# Design review: a minibinder against UPF0102 protein ENS86_01595

Target, the Spirochaetota UPF0102 protein ENS86_01595: MTKRKEGGEGPAPASSVRRGRQAECEAARILVQEGWQIVATNFRTRRGEIDLVACAGNLLAFIEVKSLNRITLGDLAHVLSPAKRRTIIETSKLFLAMHRKYNQHGIRYDLMLMRDGTCVRHVEGAFIEYDEAE

Starting minibinder, 89 residues: MSKLSEEEREQLEELMEGLRGDPREFLELFLEYLGLPEEEREKFIEEHADKFAKFAGEEMKNNPRLLKIFIELAEIQKEYVEEELRERR

Predicted structure:
Amino acid sequence: MTKRKEGGEGPAPASSVRRGRQAECEAARILVQEGWQIVATNFRTRRGEIDLVACAGNLLAFIEVKSLNRITLGDLAHVLSPAKRRTIIETSKLFLAMHRKYNQHGIRYDLMLMRDGTCVRHVEGAFIEYDEAE
Amino acid sequence: MSKLSEEEREQLEELMEGLRGDPREFLELFLEYLGLPEEEREKFIEEHADKFAKFAGEEMKNNPRLLKIFIELAEIQKEYVEEELRERR
């Protein structure tokens, strides 16, 4: 049983941040209904954070969750940016170093778009570790 | 598309906040893309990769996979904005 990360609130977040955390909870519930095991939520390091870590069979997915409410195309471009991708990948490597039981799992980096408690689009493999570096 | 209301146009322009460059220029390009048959859209992205990348990020210029993801997400968000506007009427 993994040690529970504190999911409590820090300073009172803005309403857009609060909706983002609600979307993460809703995405986790959907993943569980689809047979995924939620391994971690809001995994944070000095290098960055990952919204959800989930496991399905031999697949471990590192998942970014975005709420469609009040999100702009600039926000979406940022999510797909090289800086964001590097942050997610670096953070995932710290996760794997701390949880060696996933060493043999396939790794995937996903994006889930949420609206009103539903997943509008689950982009599997939205990020690839060696993408666009070439 | 010839009859975008003032409210619809303002909502779409707000959606494009944070993109690089002129949001109106992106909107024109994006609407041209949406006017194509679906089977022609992938080729259009490839032919105009430089223009799309100007708005989404220059690093996407040589990454058609990433550009297609970005444009798909833009389609989803536009449909969401339009559905909300219709529901307000």
């Amino acid at each position: 049983m993994t040690k529970r990360k504190e999911g409590g609130e820090g300073p009172a977040p803005a309403s857009s941040v609060r909706r983002g955390r609600q979307a993460e909870c809703e995405a986790a519930r959907i993943l569980v209904q689809e047979g995924w095991q939620i391994v971690a939520t809001n995994f944070r390091t000095r290098r960055g954070e990952i919204d959800l870590v989930a496991c399905a069979g031999n697949l471990l997915a590192f998942i970014e969750v975005k709420s469609l409410n009040r999100i702009t195309l600039g926000d979406l471009a940022h999510v797909l940016s090289p800086a964001k991708r590097r942050t997610i990948i670096e953070t995932s490597k710290l996760f794997l170093a701390m949880h060696r039981k996933y060493n043999q799992h396939g790794i995937r980096y996903d994006l889930m778009l949420m609206r009103d408690g539903t997943c509008v689009r689950h982009v599997e493999g939205a990020f690839i570790e060696y993408d666009e570096a070439e | 598309m010839s009859k975008l209301s003032e409210e619809e146009r303002e909502q779409l322009e707000e959606l494009m906040e944070g993109l690089r460059g002129d949001p109106r220029e992106f909107l024109e390009l994006f609407l041209e893309y949406l006017g194509l048959p679906e089977e022609e859209r992938e080729k259009f992205i490839e032919e105009h990769a430089d223009k799309f990348a100007k708005f989404a990020g220059e690093e996407m210029k040589n990454n058609p996979r990433l550009l297609k993801i970005f444009i798909e997400l833009a389609e989803i968000q536009k449909e969401y904005v339009e559905e909300e506007l219709r529901e307000r009427r």

The site centered on a hydrophobic surface formed by target L68, L73, L76, L80, L111 and L113. Around it lay the target's basic R85, R115 and R121, and loops at I71–T72 and G125–I128. The binder laid helix 4 across this surface, supported by helices 1 and 2 and its loops.

All structures and outcomes here came from computational prediction, not from measurement. Each mutant was built on and compared with the reference, the best design up to that point. Swaps always name binder residues.

## Mutant 1: A56S + M60V + A74G + E84R

A56 grazed target A77, M60 rested on target L80, A74 met target L73, and E84 paired with target R115. The predicted effect was strongly negative, and no reliable complex emerged. Glycine may have loosened helix 4, and arginine may have repelled target R115.

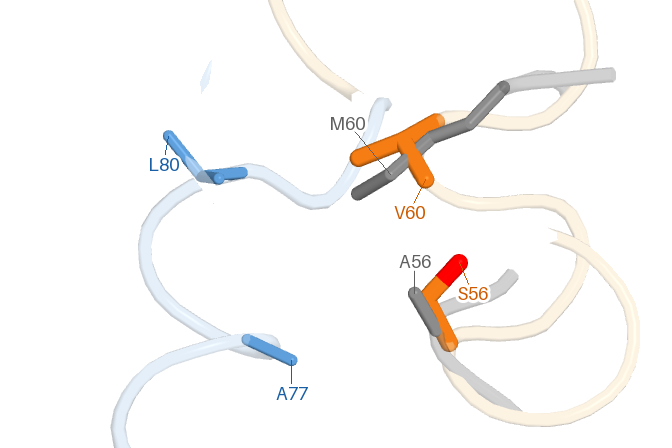
M60V and A56S beside target A77 and L80, with old side chains gray, new ones orange and target residues blue. These views use one predicted model apiece and draw its polar contacts as dashes; only those that persist from model to model count as bonds in the text.

## Mutant 2: L19H + M60R + L73Y + Q77L

Binder L19 and M60 touched target L73 and L80, respectively. Binder L73 lay against target L76 and L113, while Q77 hydrogen-bonded to the backbone of target L68 and I71. These swaps had a large negative predicted effect, leaving the binder's placement uncertain. Adding polar groups at leucine-facing positions was a plausible cause.

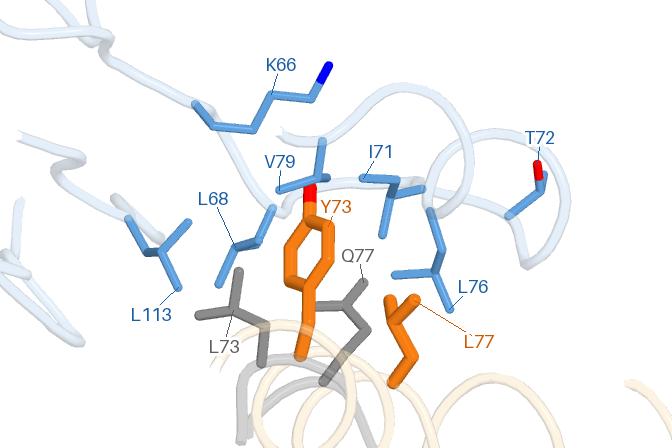
L73Y and Q77L near target L68, I71, L76 and L113.

## Mutant 3: L15V + A56F + L66R + E72Y

L15 contacted target T72 and L73, A56 brushed target A77, L66 met target L80, and E72 formed a salt bridge with target R121. The predicted effect was sharply negative. No trustworthy structure resulted, perhaps because arginine brought charge to a hydrophobic contact while tyrosine removed an ion pair.

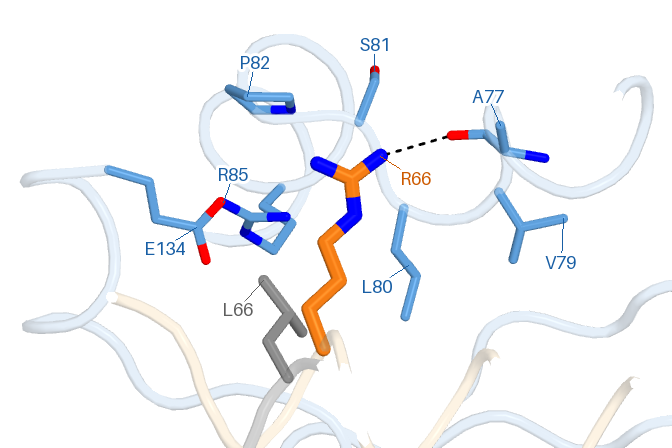
L66R near target L80, P82 and R85.

## Mutant 4: E59V + R65Y

Loop residue E59 leaned on target P82. On helix 4, R65 hydrogen-bonded to the target's G125 backbone, touched its I128 and paired with its D131. The prediction turned strongly negative, without a dependable binding mode. Tyrosine probably could not reproduce arginine's polar contacts, although E59V may also have contributed.

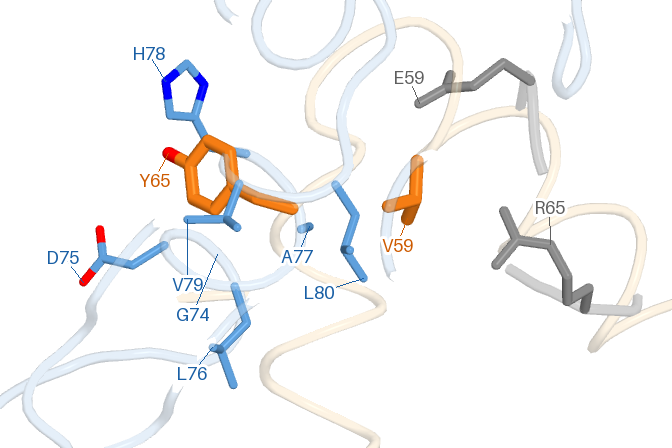
R65Y and E59V overlaid on the reference pose, with target G74 through L80.

## Mutant 5: M16F + L73F

M16, on helix 1, only skimmed target L73, and binder L73 contacted target L76 and L113. The predicted effect was positive, and this mutant became the reference.

F16 settled against target L73, while F73 kept the leucine's partners and added target V79, L80 and L111. Binder L15, E17 and Q77 each lost some packing. The rings seemed to cover the hydrophobic surface more fully, though neither could be credited alone.

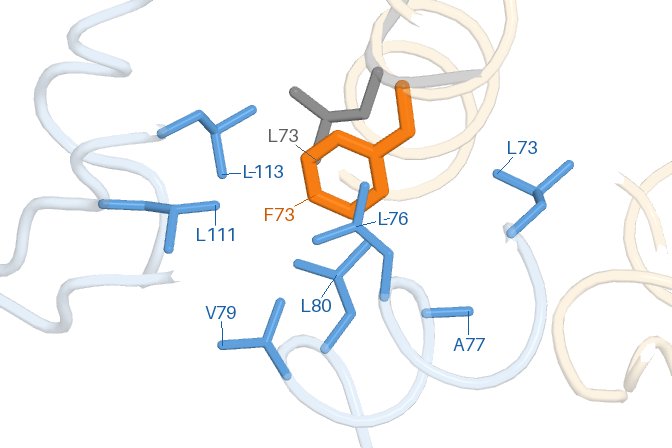
L73F among target L76, V79, L80, L111 and L113.

## Mutant 6: M60S + R65E + Y80L

M60 touched target L80, R65 engaged the target's G125–A126 backbone, I128 and D131, and Y80 lay against target R115. A large negative predicted effect followed, with no convincing complex. Glutamate would be expected to repel target D131, and serine offered little hydrophobic surface.

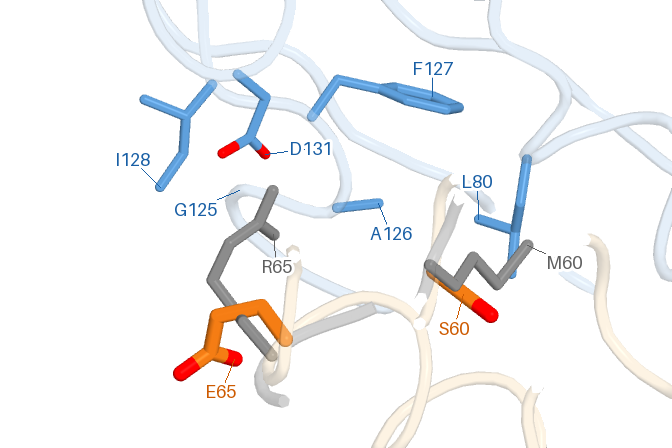
R65E and M60S overlaid on the reference pose, near target L80, G125, A126 and D131.

## Mutant 7: L15K + E59D + I76V + Y80F

L15 shared a backbone hydrogen bond with target L73, while E59, I76 and Y80 touched target P82, R121 and R115, respectively. Together the swaps had a positive predicted effect, and all four were carried forward.

K15 added hydrogen bonds to the backbone of target L68 and I71, and D59 gained a salt bridge with target R85. V76 picked up target L68 and L113, F80 picked up target L68 and N69, and binder E84 paired again with target R115. The gain may have come from a closer seating of helix 4, the new polar contacts, or both.

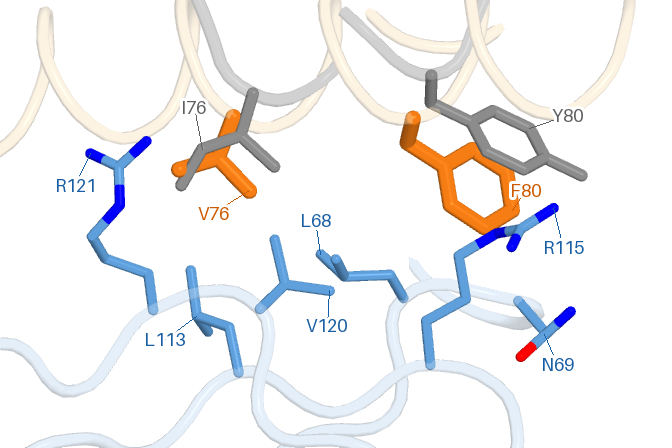
I76V and Y80F facing target L68, N69, L113, R115 and R121.

## Mutant 8: K15Y + V76M

K15 donated hydrogen bonds to the backbone of target L68 and I71, and V76 sat among target L68, L113 and R121. Here the predicted effect was negative. Y15 kept only its backbone bond to target L73, M76 lost target L68, and binder E87 lost its salt bridge with target R115 as E83 gained one. The bulkier pair probably fitted less well around target L68.

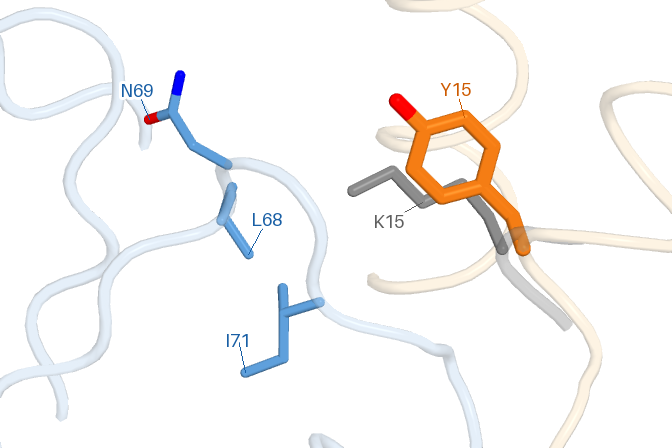
K15Y beside target L68, N69 and I71.

## Mutant 9: M60G + F73G + V76E

M60 met target L80, F73 covered target L76, L80, L111 and L113, and V76 touched target L68, L113 and R121. The predicted effect was heavily negative, and the binder could not be placed reliably. Stripping two hydrophobic side chains and charging a third likely dismantled the interface core.

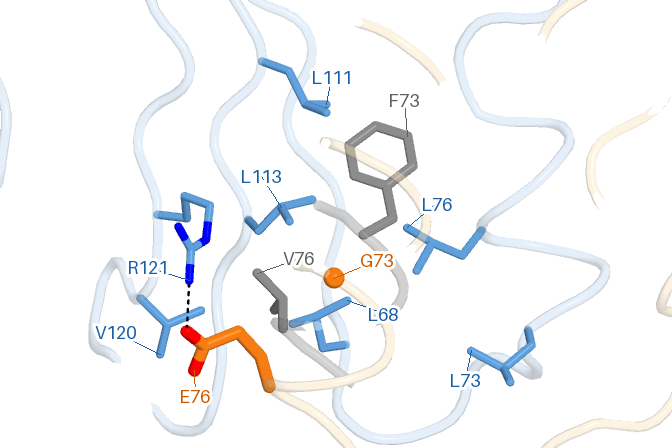
V76E and F73G near target L68, L76, L111, L113 and R121.

## Mutant 10: F55Y + E72D + Q77M

F55, on helix 3, had no consistent target partner. E72 paired with target R121, and Q77 hydrogen-bonded to the target's I71 backbone and touched its L76. With a positive predicted effect, this mutant took over as the reference.

Y55 still lacked a partner and D72 kept the salt bridge. M77 exchanged the hydrogen bond for packing against target L68, I71, T72 and L76. Methionine's fit in this largely nonpolar patch was the likeliest explanation, though it was not tested alone.

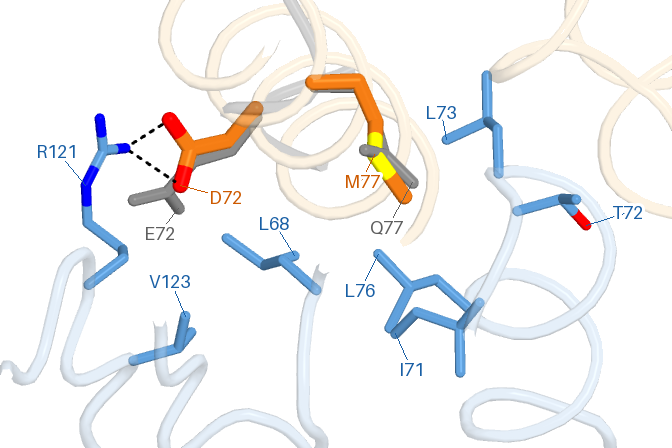
Q77M and E72D with target L68, I71, T72, L76 and R121.

## Mutant 11: G18Y + E79Y

Loop residue G18 lightly touched target T72 and G74, and E79, on helix 4, paired with target R121. The pair's predicted effect was strongly negative. Y18 rested on target T72, but Y79 held no lasting contact, and K15 lost its bonds to target L68 and I71. Losing the salt bridge or the loop's flexible glycine could have been responsible.

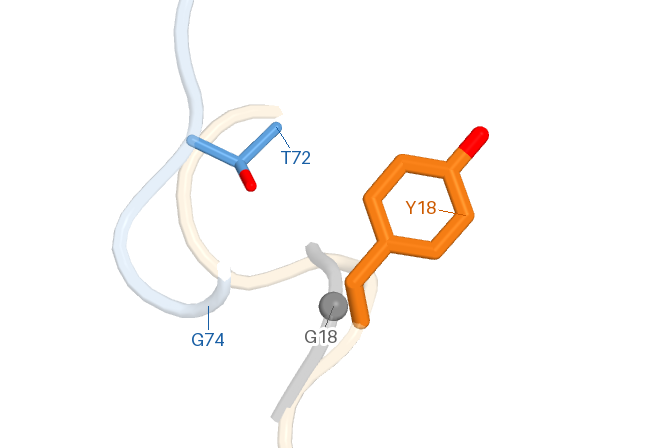
G18Y beside target T72 and G74.

## Mutant 12: K15W + G18L + M60I

K15 bonded to the backbone of target L68 and I71, G18 skirted target T72 and G74, and M60 contacted target L80. The predicted effect was very negative, with no well-defined complex. Extra bulk at binder positions 15 and 18 may have disturbed the backbone pairing along target T72–G74.

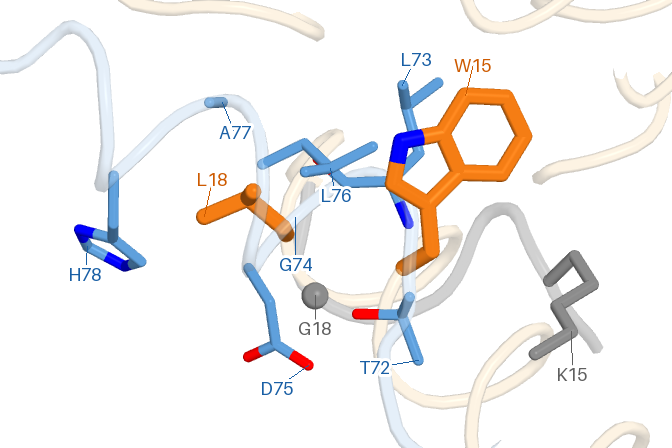
K15W and G18L overlaid on the reference pose, with target T72 through H78.

## Mutant 13: I69E + F73I

On helix 4, I69 touched target L80 and A126, and F73 spanned target L76, L80, L111 and L113. The combination had a negative predicted effect. E69 paired with target R121 and touched target V123, while I73 retained only target L76 and L113. Both had left target L80, suggesting that the new salt bridge did not repay the lost hydrophobic cover.

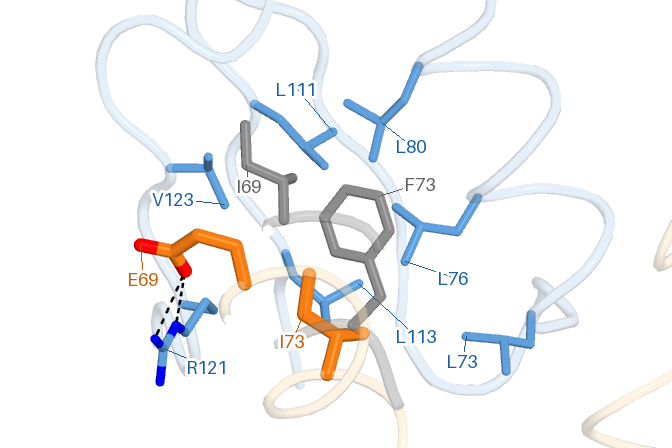
F73I and I69E near target L76, L80, L113, R121 and V123.

## Mutant 14: F70E + V76Q

F70 lay over target L73 and A77, and V76 met target L68, L113 and R121. The predicted effect was large and negative, leaving the docking unresolved. Burying polar groups against these leucines was probably too costly.

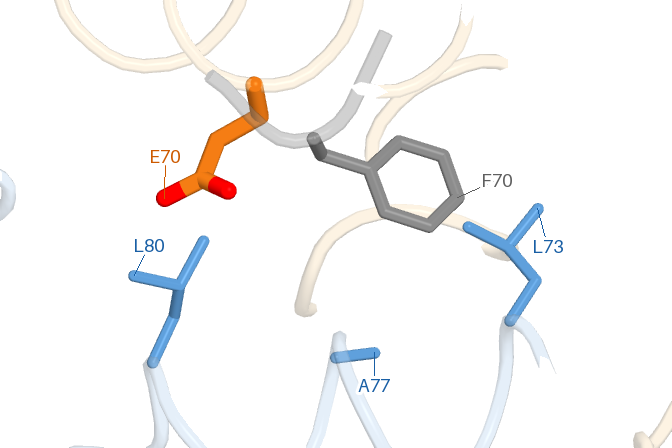
F70E overlaid on the reference pose, near target L73, A77 and L80.

## Mutant 15: K15R + G18S + D59I

K15 reached the backbone of target L68 and I71, G18 grazed target T72 and G74, and D59 engaged target P82 and R85. The prediction came out strongly negative, with no reliable structure to explain it. Serine may have restricted the glycine loop, and isoleucine may have suited the target's basic rim poorly.

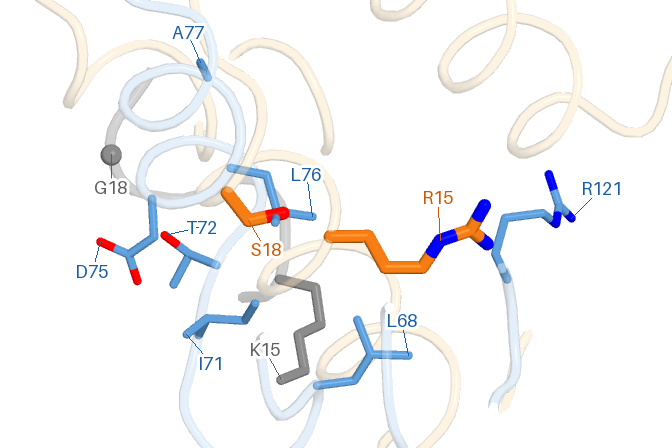
K15R and G18S overlaid on the reference pose, with target L68, I71 and T72.

## Mutant 16: D72E + F73L + F80H

D72 paired with target R121, F73 covered target L76, L80, L111 and L113, and F80 touched target L68, N69 and R115. The predicted effect was roughly neutral, so the reference stood.

E72 kept the salt bridge, binder L73 reached only target L76 and L111, and H80 preserved its packing while hydrogen-bonding to target R115. Either leucine sufficed at binder position 73 or the other swaps compensated for it.

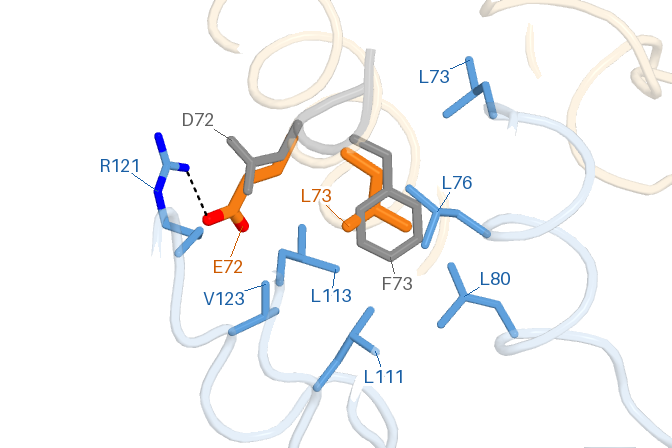
F73L and D72E near target L76, L80, L111, L113 and R121.

## Mutant 17: F16M + N63Y + V76E + E84W

F16 rested on target L73, N63 brushed target D131, and V76 contacted target L68, L113 and R121. E84 paired with target R115, close to the like-charged target D116. A sharply negative predicted effect resulted, without a credible binding mode. As in mutants 9 and 14, a polar residue at binder position 76 was a suspect, again unisolated.

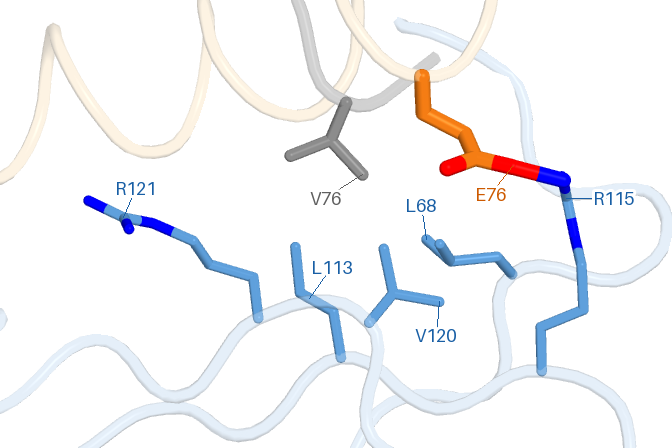
V76E among target L68, L113, R115 and R121.

## Mutant 18: G18V + D59S + L66A + F80I

G18 lay near target T72 and G74, and L66 skimmed target L80, R85 and A126. D59 engaged target P82 and R85, while F80 met target L68, N69 and R115. The predicted effect was strongly negative.

S59 lost the salt bridge, I80 lost target N69, V76 left target L68, and K15 lost its side-chain hydrogen bonds. Every mutant replacing G18 had fared badly, hinting that the loop needed glycine, though other swaps always accompanied it.

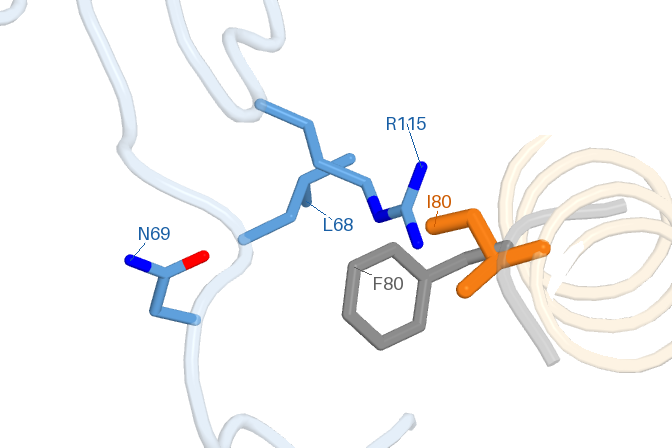
F80I beside target L68, N69 and R115.

## Mutant 19: D59E + V76I + F80I + E84I

D59 contacted target P82 and R85, V76 touched target L68, L113 and R121, F80 met target L68, N69 and R115, and E84 paired with target R115. The prediction was essentially unchanged, and the reference was kept.

The salt bridges at binder positions 59 and 84 disappeared, as did K15's side-chain hydrogen bonds. I76 touched only target R121, and I80 lost target N69. Those contacts therefore appeared dispensable, perhaps partly because binder E83 now paired with target R115.

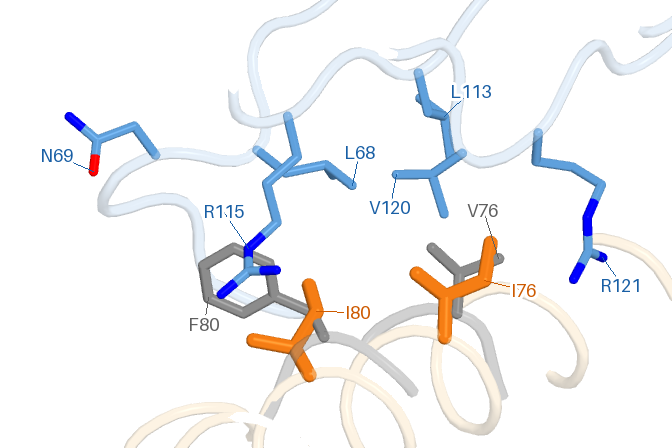
V76I and F80I facing target L68, N69, L113, R115 and R121.

## The final design

Mutant 10 was the overall best, with a confidently modelled interface and a large positive predicted effect relative to the start. It carried L15K + M16F + F55Y + E59D + E72D + L73F + I76V + Q77M + Y80F.

Final sequence: MSKLSEEEREQLEEKFEGLRGDPREFLELFLEYLGLPEEEREKFIEEHADKFAKYAGEDMKNNPRLLKIFIDFAEVMKEFVEEELRERR

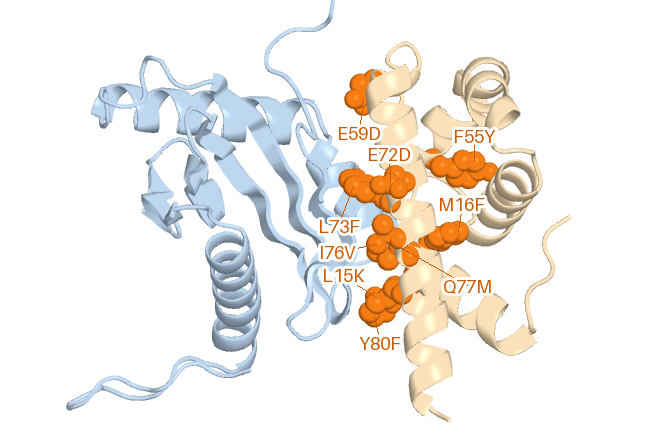
The final complex, with the target pale blue, the binder pale orange and side chains that differ from the start as orange spheres.

## What this target wants from a binder

Because swaps always came in groups, these preferences were inferred. The predictions favored a continuous hydrophobic face on binder helix 4: I69, F70, phenylalanine or possibly leucine at 73, valine or isoleucine at 76, and M77. Binder F16, L19, F26 and A74 surrounded target L73, and M60 helped cover target L80. Binder position 80 accommodated phenylalanine, histidine or isoleucine.

At the rim, the predictions favored binder R65 against the target's G125–I128 loop, and acids facing the target's arginines: aspartate or glutamate at binder 59 and 72, E79 near target R121, and a glutamate within reach of target R115. Binder K15 and E17 paired through their backbones with target T72–G74, next to binder G18, while the lysine's side-chain bonds seemed optional.

The changes to avoid, judging by the predictions, were polar or charged residues at binder 69, 70 and 76, glycine in the hydrophobic face, and replacement of G18, M60 or R65.